Client: The target is the hydrogenase maturation protein hupD from Actinomycetes: MSAAGPRPREGRTLVAGVGNIFLGDDGFGVEVVRRLDPANLPGEVDVADYGIRGLHLAFALLDGRYDTVILVDALPSDEPPGTLTVLRPEVGDAPTGDAAAVVDAHGMSPDVVLRLVRDLGGEIGQVVVVGCRPAVVADRMELSGAVRAAVDGAVDLIGDILRHPRLVGAGHGM

The starting minibinder is: SETKKLVEEIIELIIEIMRLIKKNPSMNGEEKDQFFMILDEAKDIAKEYADRDDPDGKKTLKRILKTLKMLYKAVKDEEK

Here is the predicted structure of the unmutated complex.
């Protein structure tokens, strides 16, 4: 029995790092979660490195044990390299097209994983994506300077999301 | 057993999807490698559950099979 007793729990969160550490900045999400210590995070939080294991991640989400999932990933955008973005996708808002059309060098991106969860009959309470715009996605094991510089900021941002789940990122474009 | 049949069907489908991907002229090597990584993960999970005869193991194998059927249809439709 938890110290909180039988009252409704505040919510259980997964912070999942995804990406291929052998492809430069695609390792961003894995590096960020390697820097997290669950003992230092607020609330009931699991931290896991999924790497390129998108099916393991999708099946973990399907089992419905999390009220909130924070996916940490390298995400292309029009912003400068190293820019951090917080997105709150709707699980049912998968891009149009068939599943094969989305397979690219990134592999099982967060939106593909979320679509797979939906297609397999799952529901997720809240999804937050912490993305970093990559500079270099190539055969190397190091993050670029710009993306490496963003890792500590991403760790801080995840902590802020966990402390204030409804506020951080909810004001994007207000 | 049902578990054994599921694993056999999964492996057969993985092999067929690999054949379709290898011969697809419109996929580059990086795209093919991404598909192969997904198929390798599916194979590893199926092998992990091959000797388990419990409801959670069967549920996982059925999820893999459904996923592979969706991939097969998508890859086969792209041949045209």

Consultant: The structures and outcomes discussed here are predictions from a structural model, plausible but not verified by measurement.

Client: The first trial changes the binder's Q to G at position 34 and V to A at position 75. What happens?

Consultant: The modelled interaction gets stronger, and this becomes the current lead. Q34, in the binder's second helix, rests against target V103 and A105 and hydrogen-bonds to the backbone of A105 and G107. Glycine only grazes that loop, and position 75 has no lasting target contact either way. The contacts don't explain the gain, and neither substitution can be credited alone.

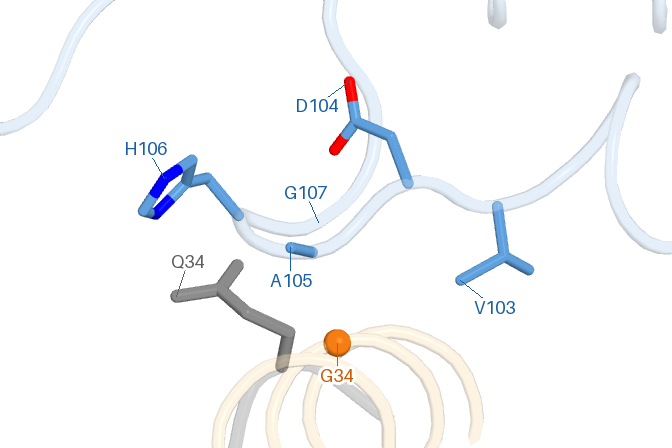
Q to G at position 34 beside target V103 to G107, with the old side chain gray, the new one orange and target residues blue. Dashes in these pictures mark polar contacts in a single prediction; the discussion ignores those that don't recur across predictions.

Client: What about E to L at position 41 with T to Y at position 60?

Consultant: This is expected to be a much weaker binder, with no reliable placement on the target. Binder E41 hydrogen-bonds to the backbone of target G54, L55 and H56, and to the H56 side chain. Leucine cannot make those bonds, a likely cost, though tyrosine also adds bulk where binder T60 meets target F59.

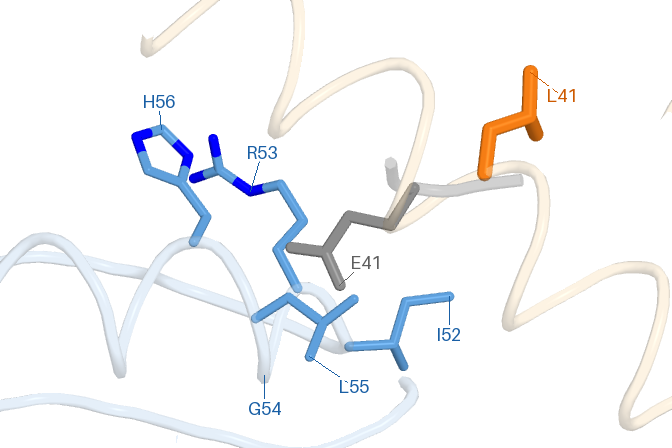
E to L at position 41, with target I52 to H56.

Client: And I to R at position 38 with I to V at position 64?

Consultant: The modelled interaction gets far weaker, leaving the binding position uncertain. In the current lead, I38 lies against target L55 and M108, and I64, in the third helix, against target F59. The shorter valine may lose its reach to that ring, but this trial cannot separate the two substitutions.

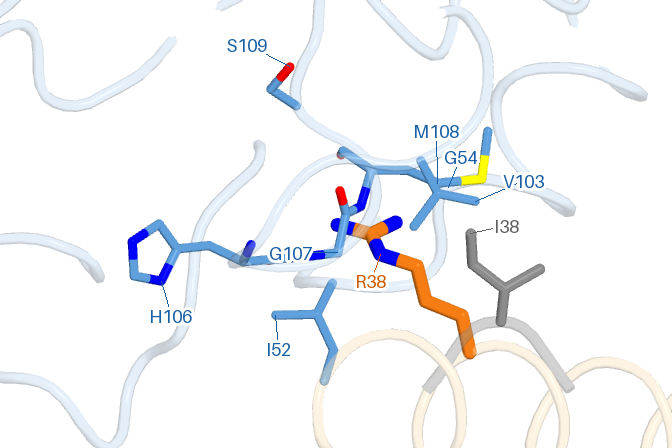
I to R at position 38, near target I52, V103 and M108.

Client: Suppose we take R to I at position 63 and I to M at position 64?

Consultant: A much weaker binder is expected, and no dependable arrangement emerges. Binder R63 lies along target F59 and L62 and forms a salt bridge with target D63. Isoleucine lacks both its reach and its charge, while methionine reshapes the neighbouring contact with F59. Either could be responsible.

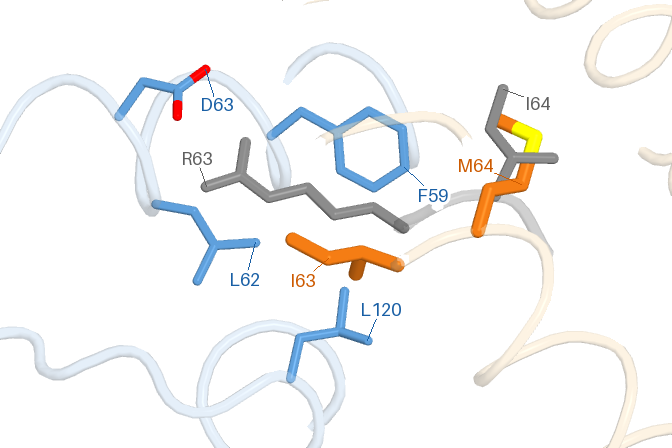
R to I at position 63 and I to M at position 64, with target F59, L62, D63 and L120.

Client: How does E to D at position 41 fare with R to S at position 63?

Consultant: The modelled interaction gets much weaker, and the binder has no clear seat. Aspartate keeps the charge but is one carbon shorter, so it may fall short of the target backbone at G54 to H56. Serine is also too small to replace arginine along target F59 and L62.

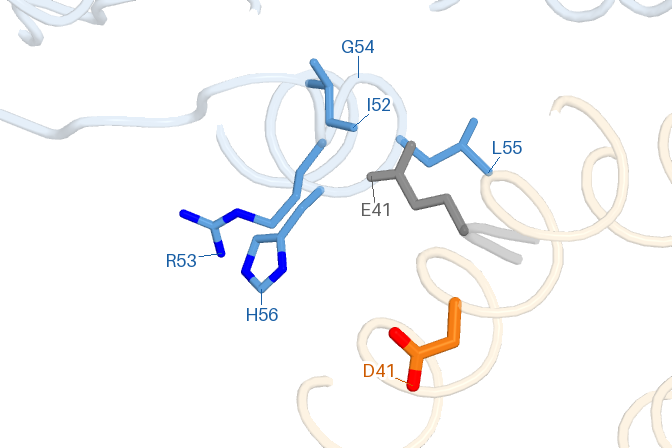
E to D at position 41, with target I52 to H56.

Client: What comes of T to W at position 67 and A to F at position 74?

Consultant: The modelled interaction stays about the same, so the current lead stands. Binder T67 touches target L116, whereas tryptophan also reaches L55, A99, V102 and L120. Position 74 shifts from target A99 to A100. Elsewhere, binder E48 gains a hydrogen bond to target H56, and binder R52 replaces K59 in a salt bridge to target D63. But binder E41 loses its bond to target G54, and binder R63 leaves target F59. Gains and losses may cancel.

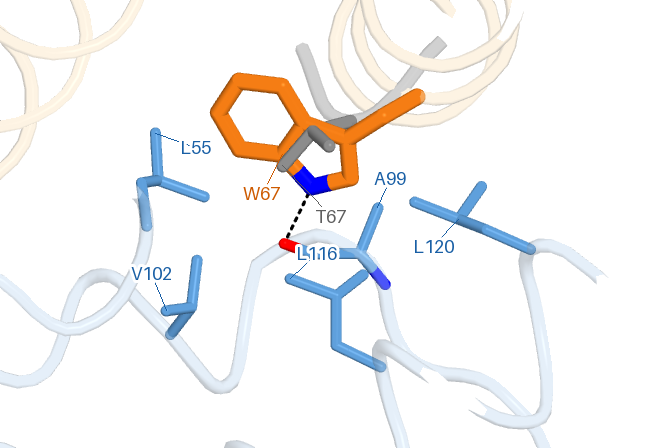
T to W at position 67, among target L55, A99, V102, L116 and L120.

Client: Next is E to F at position 30 with T to W at position 60.

Consultant: That variant is expected to be a weaker binder. Phenylalanine settles against target A105, which binder E30 only brushes, and tryptophan meets target F59 just as threonine does. The larger rings find no new partners, and the contacts give no clear reason for the decline.

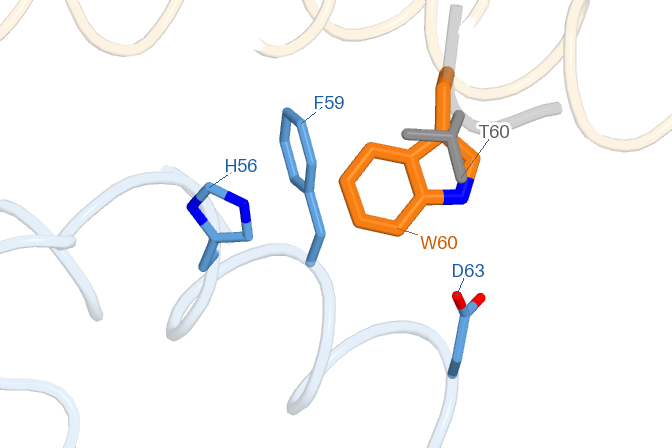
T to W at position 60, near target H56, F59 and D63.

Client: What about I to R at position 38, this time with T to V at position 67?

Consultant: The modelled interaction gets stronger, making this the current lead. Binder R38 keeps the contacts with target L55 and M108 and adds a hydrogen bond to the backbone of target I52. Valine replaces threonine's hydroxyl with a methyl and trades target L116 for L55, F59 and L120, a fitting nonpolar setting. Binder R63 gains a bond to the target L120 backbone, while the salt bridges to target D63 and binder M70's contact with target D119 disappear.

Neither substitution is isolated, but arginine is evidently acceptable here, which casts suspicion on the earlier valine at position 64.

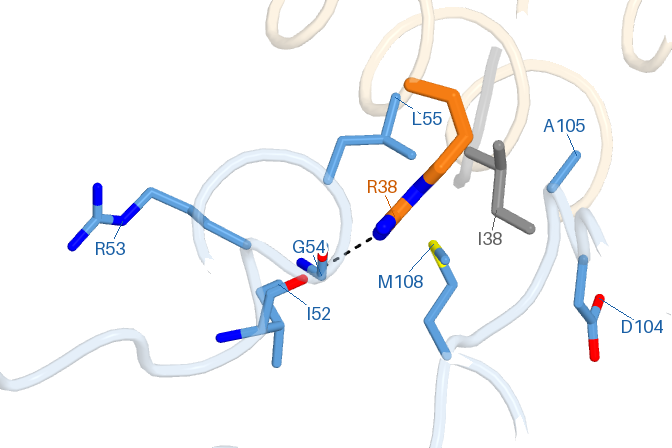
I to R at position 38, with target I52, L55 and M108.

Client: And D to A at position 77 with K to Q at position 80?

Consultant: The expectation is a far weaker binder, with no trustworthy placement. Both residues sit near the binder's C terminus and neither holds a lasting contact with the target, so the contacts don't account for this.

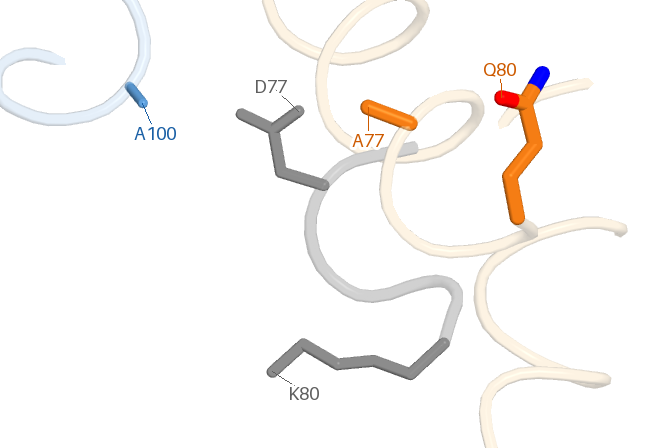
D to A at position 77 and K to Q at position 80, with target A100.

Client: What follows from D to E at position 44 and A to I at position 74?

Consultant: The modelled interaction gets much weaker, and the binder docks differently. Binder D44's faint contact with target H56 vanishes with glutamate. Position 74, which has no regular partner in the current lead, now meets target G54 and L55. That is where binder E41 normally sits, so the new contact probably comes at the expense of the established arrangement.

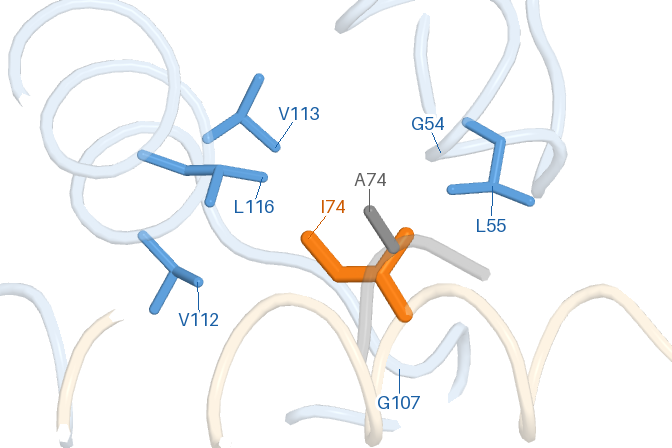
A to I at position 74, near target G54, L55 and L116.

Client: How about R to Q at position 38 and M to I at position 70?

Consultant: A weaker binder is expected. Glutamine hydrogen-bonds to the backbone of target V102 instead of I52 and gives up L55 and M108, while position 70 moves from target A99 to V102. Both isoleucine and arginine at position 38 cover L55 and M108, so losing that nonpolar contact is a plausible cause, though position 70 may contribute.

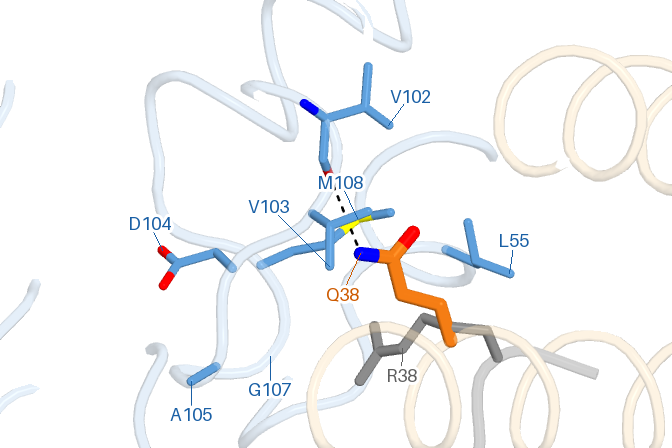
R to Q at position 38, with target L55, V102 and M108.

Client: Then G to A at position 34 with E to V at position 41?

Consultant: The modelled interaction gets far weaker, and where the binder sits becomes unclear. Alanine adds just a methyl near target A105, whereas valine cannot form glutamate's hydrogen bonds to target G54 to H56. Every replacement of binder E41 so far accompanies a large loss, suggesting that both length and charge matter, although each comes with a second substitution.

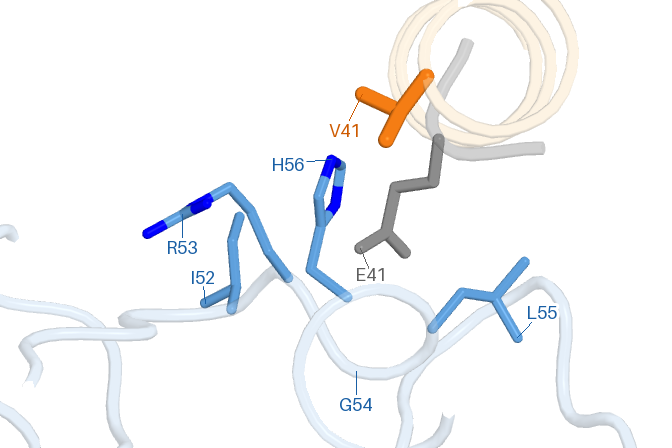
E to V at position 41, with target I52 to H56.

Client: What do K to A at position 66 and K to H at position 73 do?

Consultant: They yield what is expected to be a much weaker binder, without a convincing docked position. Binder K66 lies against target L120 and hydrogen-bonds to the backbone of target D119, which alanine's side chain cannot do. Binder K73 has no lasting target contact, so position 66 is the likelier cause.

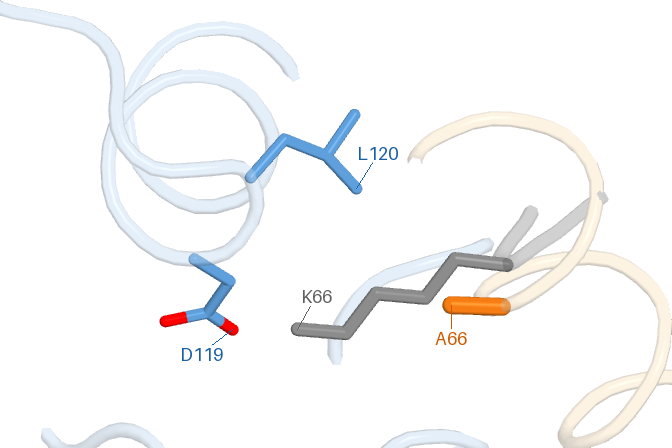
K to A at position 66, beside target D119 and L120.

Client: And I to L at position 45 with R to Q at position 63?

Consultant: The modelled interaction gets much weaker, and the binder shifts. Binder I45 nestles against target L55, H56 and F59, but leucine keeps no regular contact. Glutamine loses arginine's hold on target F59, L62 and L120 and only skims target R115. Binder K66 also loses its bond to target D119. Shape and reach seem to matter around F59, though the blame cannot be divided.

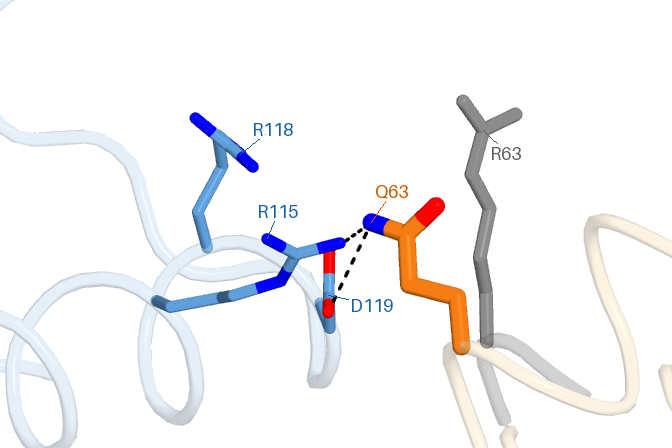
R to Q at position 63, with target R115, R118 and D119.

Client: What about I to M at position 45 with D to W at position 77?

Consultant: This is expected to be a far weaker binder. Methionine still meets target L55, H56 and F59, and position 77 remains without a stable partner, so the contacts leave the loss unexplained. Flexible methionine may fit less snugly, or binder D77 may matter indirectly.

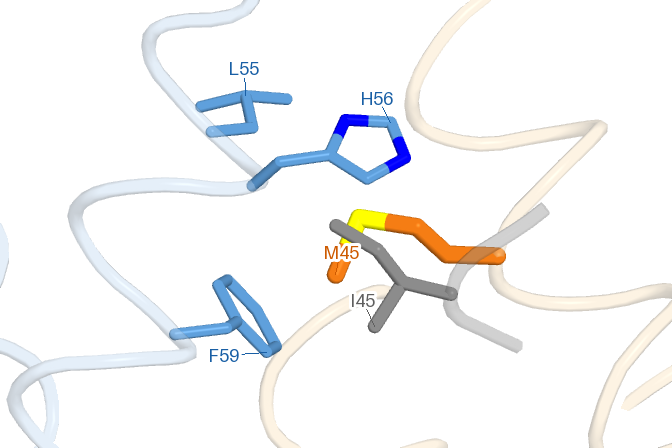
I to M at position 45, against target L55, H56 and F59.

Client: And F to W at position 35 with V to N at position 67?

Consultant: The modelled interaction gets much weaker, with no credible placement. Binder F35 has no lasting target contact in the current lead, but V67 sits among target L55, F59 and L120. Asparagine's polar amide probably suits that greasy patch poorly, though the larger ring at position 35 could also interfere.

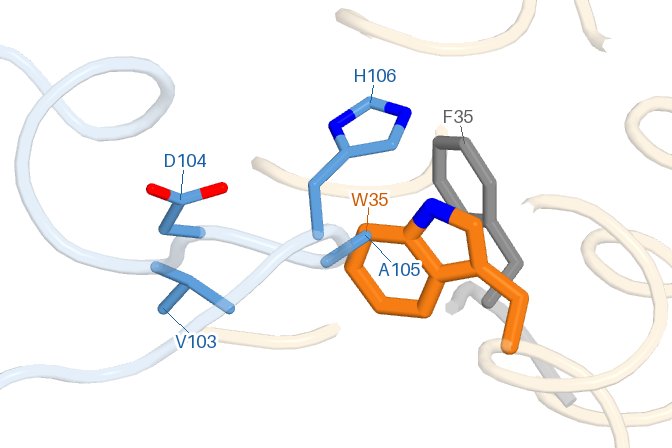
F to W at position 35, near target V103 to H106.

Client: Which design comes out best?

Consultant: The current lead, which carries Q to G at position 34, I to R at position 38, T to V at position 67 and V to A at position 75. It is expected to be a far stronger binder than the starting design, and its interface is predicted with confidence.

Its sequence is: SETKKLVEEIIELIIEIMRLIKKNPSMNGEEKDGFFMRLDEAKDIAKEYADRDDPDGKKTLKRILKVLKMLYKAAKDEEK

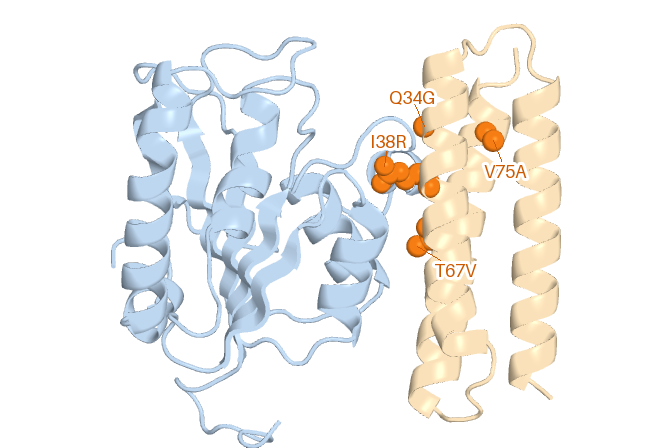
The final complex, with the target pale blue, the binder pale orange and side chains that differ from the start as orange spheres.

Client: So what does this target want from a binder?

Consultant: The predictions favor a nonpolar core with long polar side chains bonding to the target's backbone. In the binder's second helix, that means glutamate at position 41 for target G54 to H56, and isoleucine at position 45 against L55, H56 and F59. Arginine suits position 38, covering target L55 and M108 while bonding to I52, which binder M37 also touches. Glycine suffices at position 34.

In the third helix, they favor T60 and I64 against target F59, and nonpolar valine at position 67 among target L55, F59 and L120. Long-reaching R63 and K66 bond to the backbone of target L120 and D119 respectively, while binder M70 and L71 meet target A99 and V103.

The predictions argue against replacing binder E41, shortening R63 or K66, reshaping I45 or I64, putting aromatics at position 60 or asparagine at position 67, and assuming that residues without contacts, such as D77, are free to change. Because every substitution comes paired, these single-position lessons remain inferences.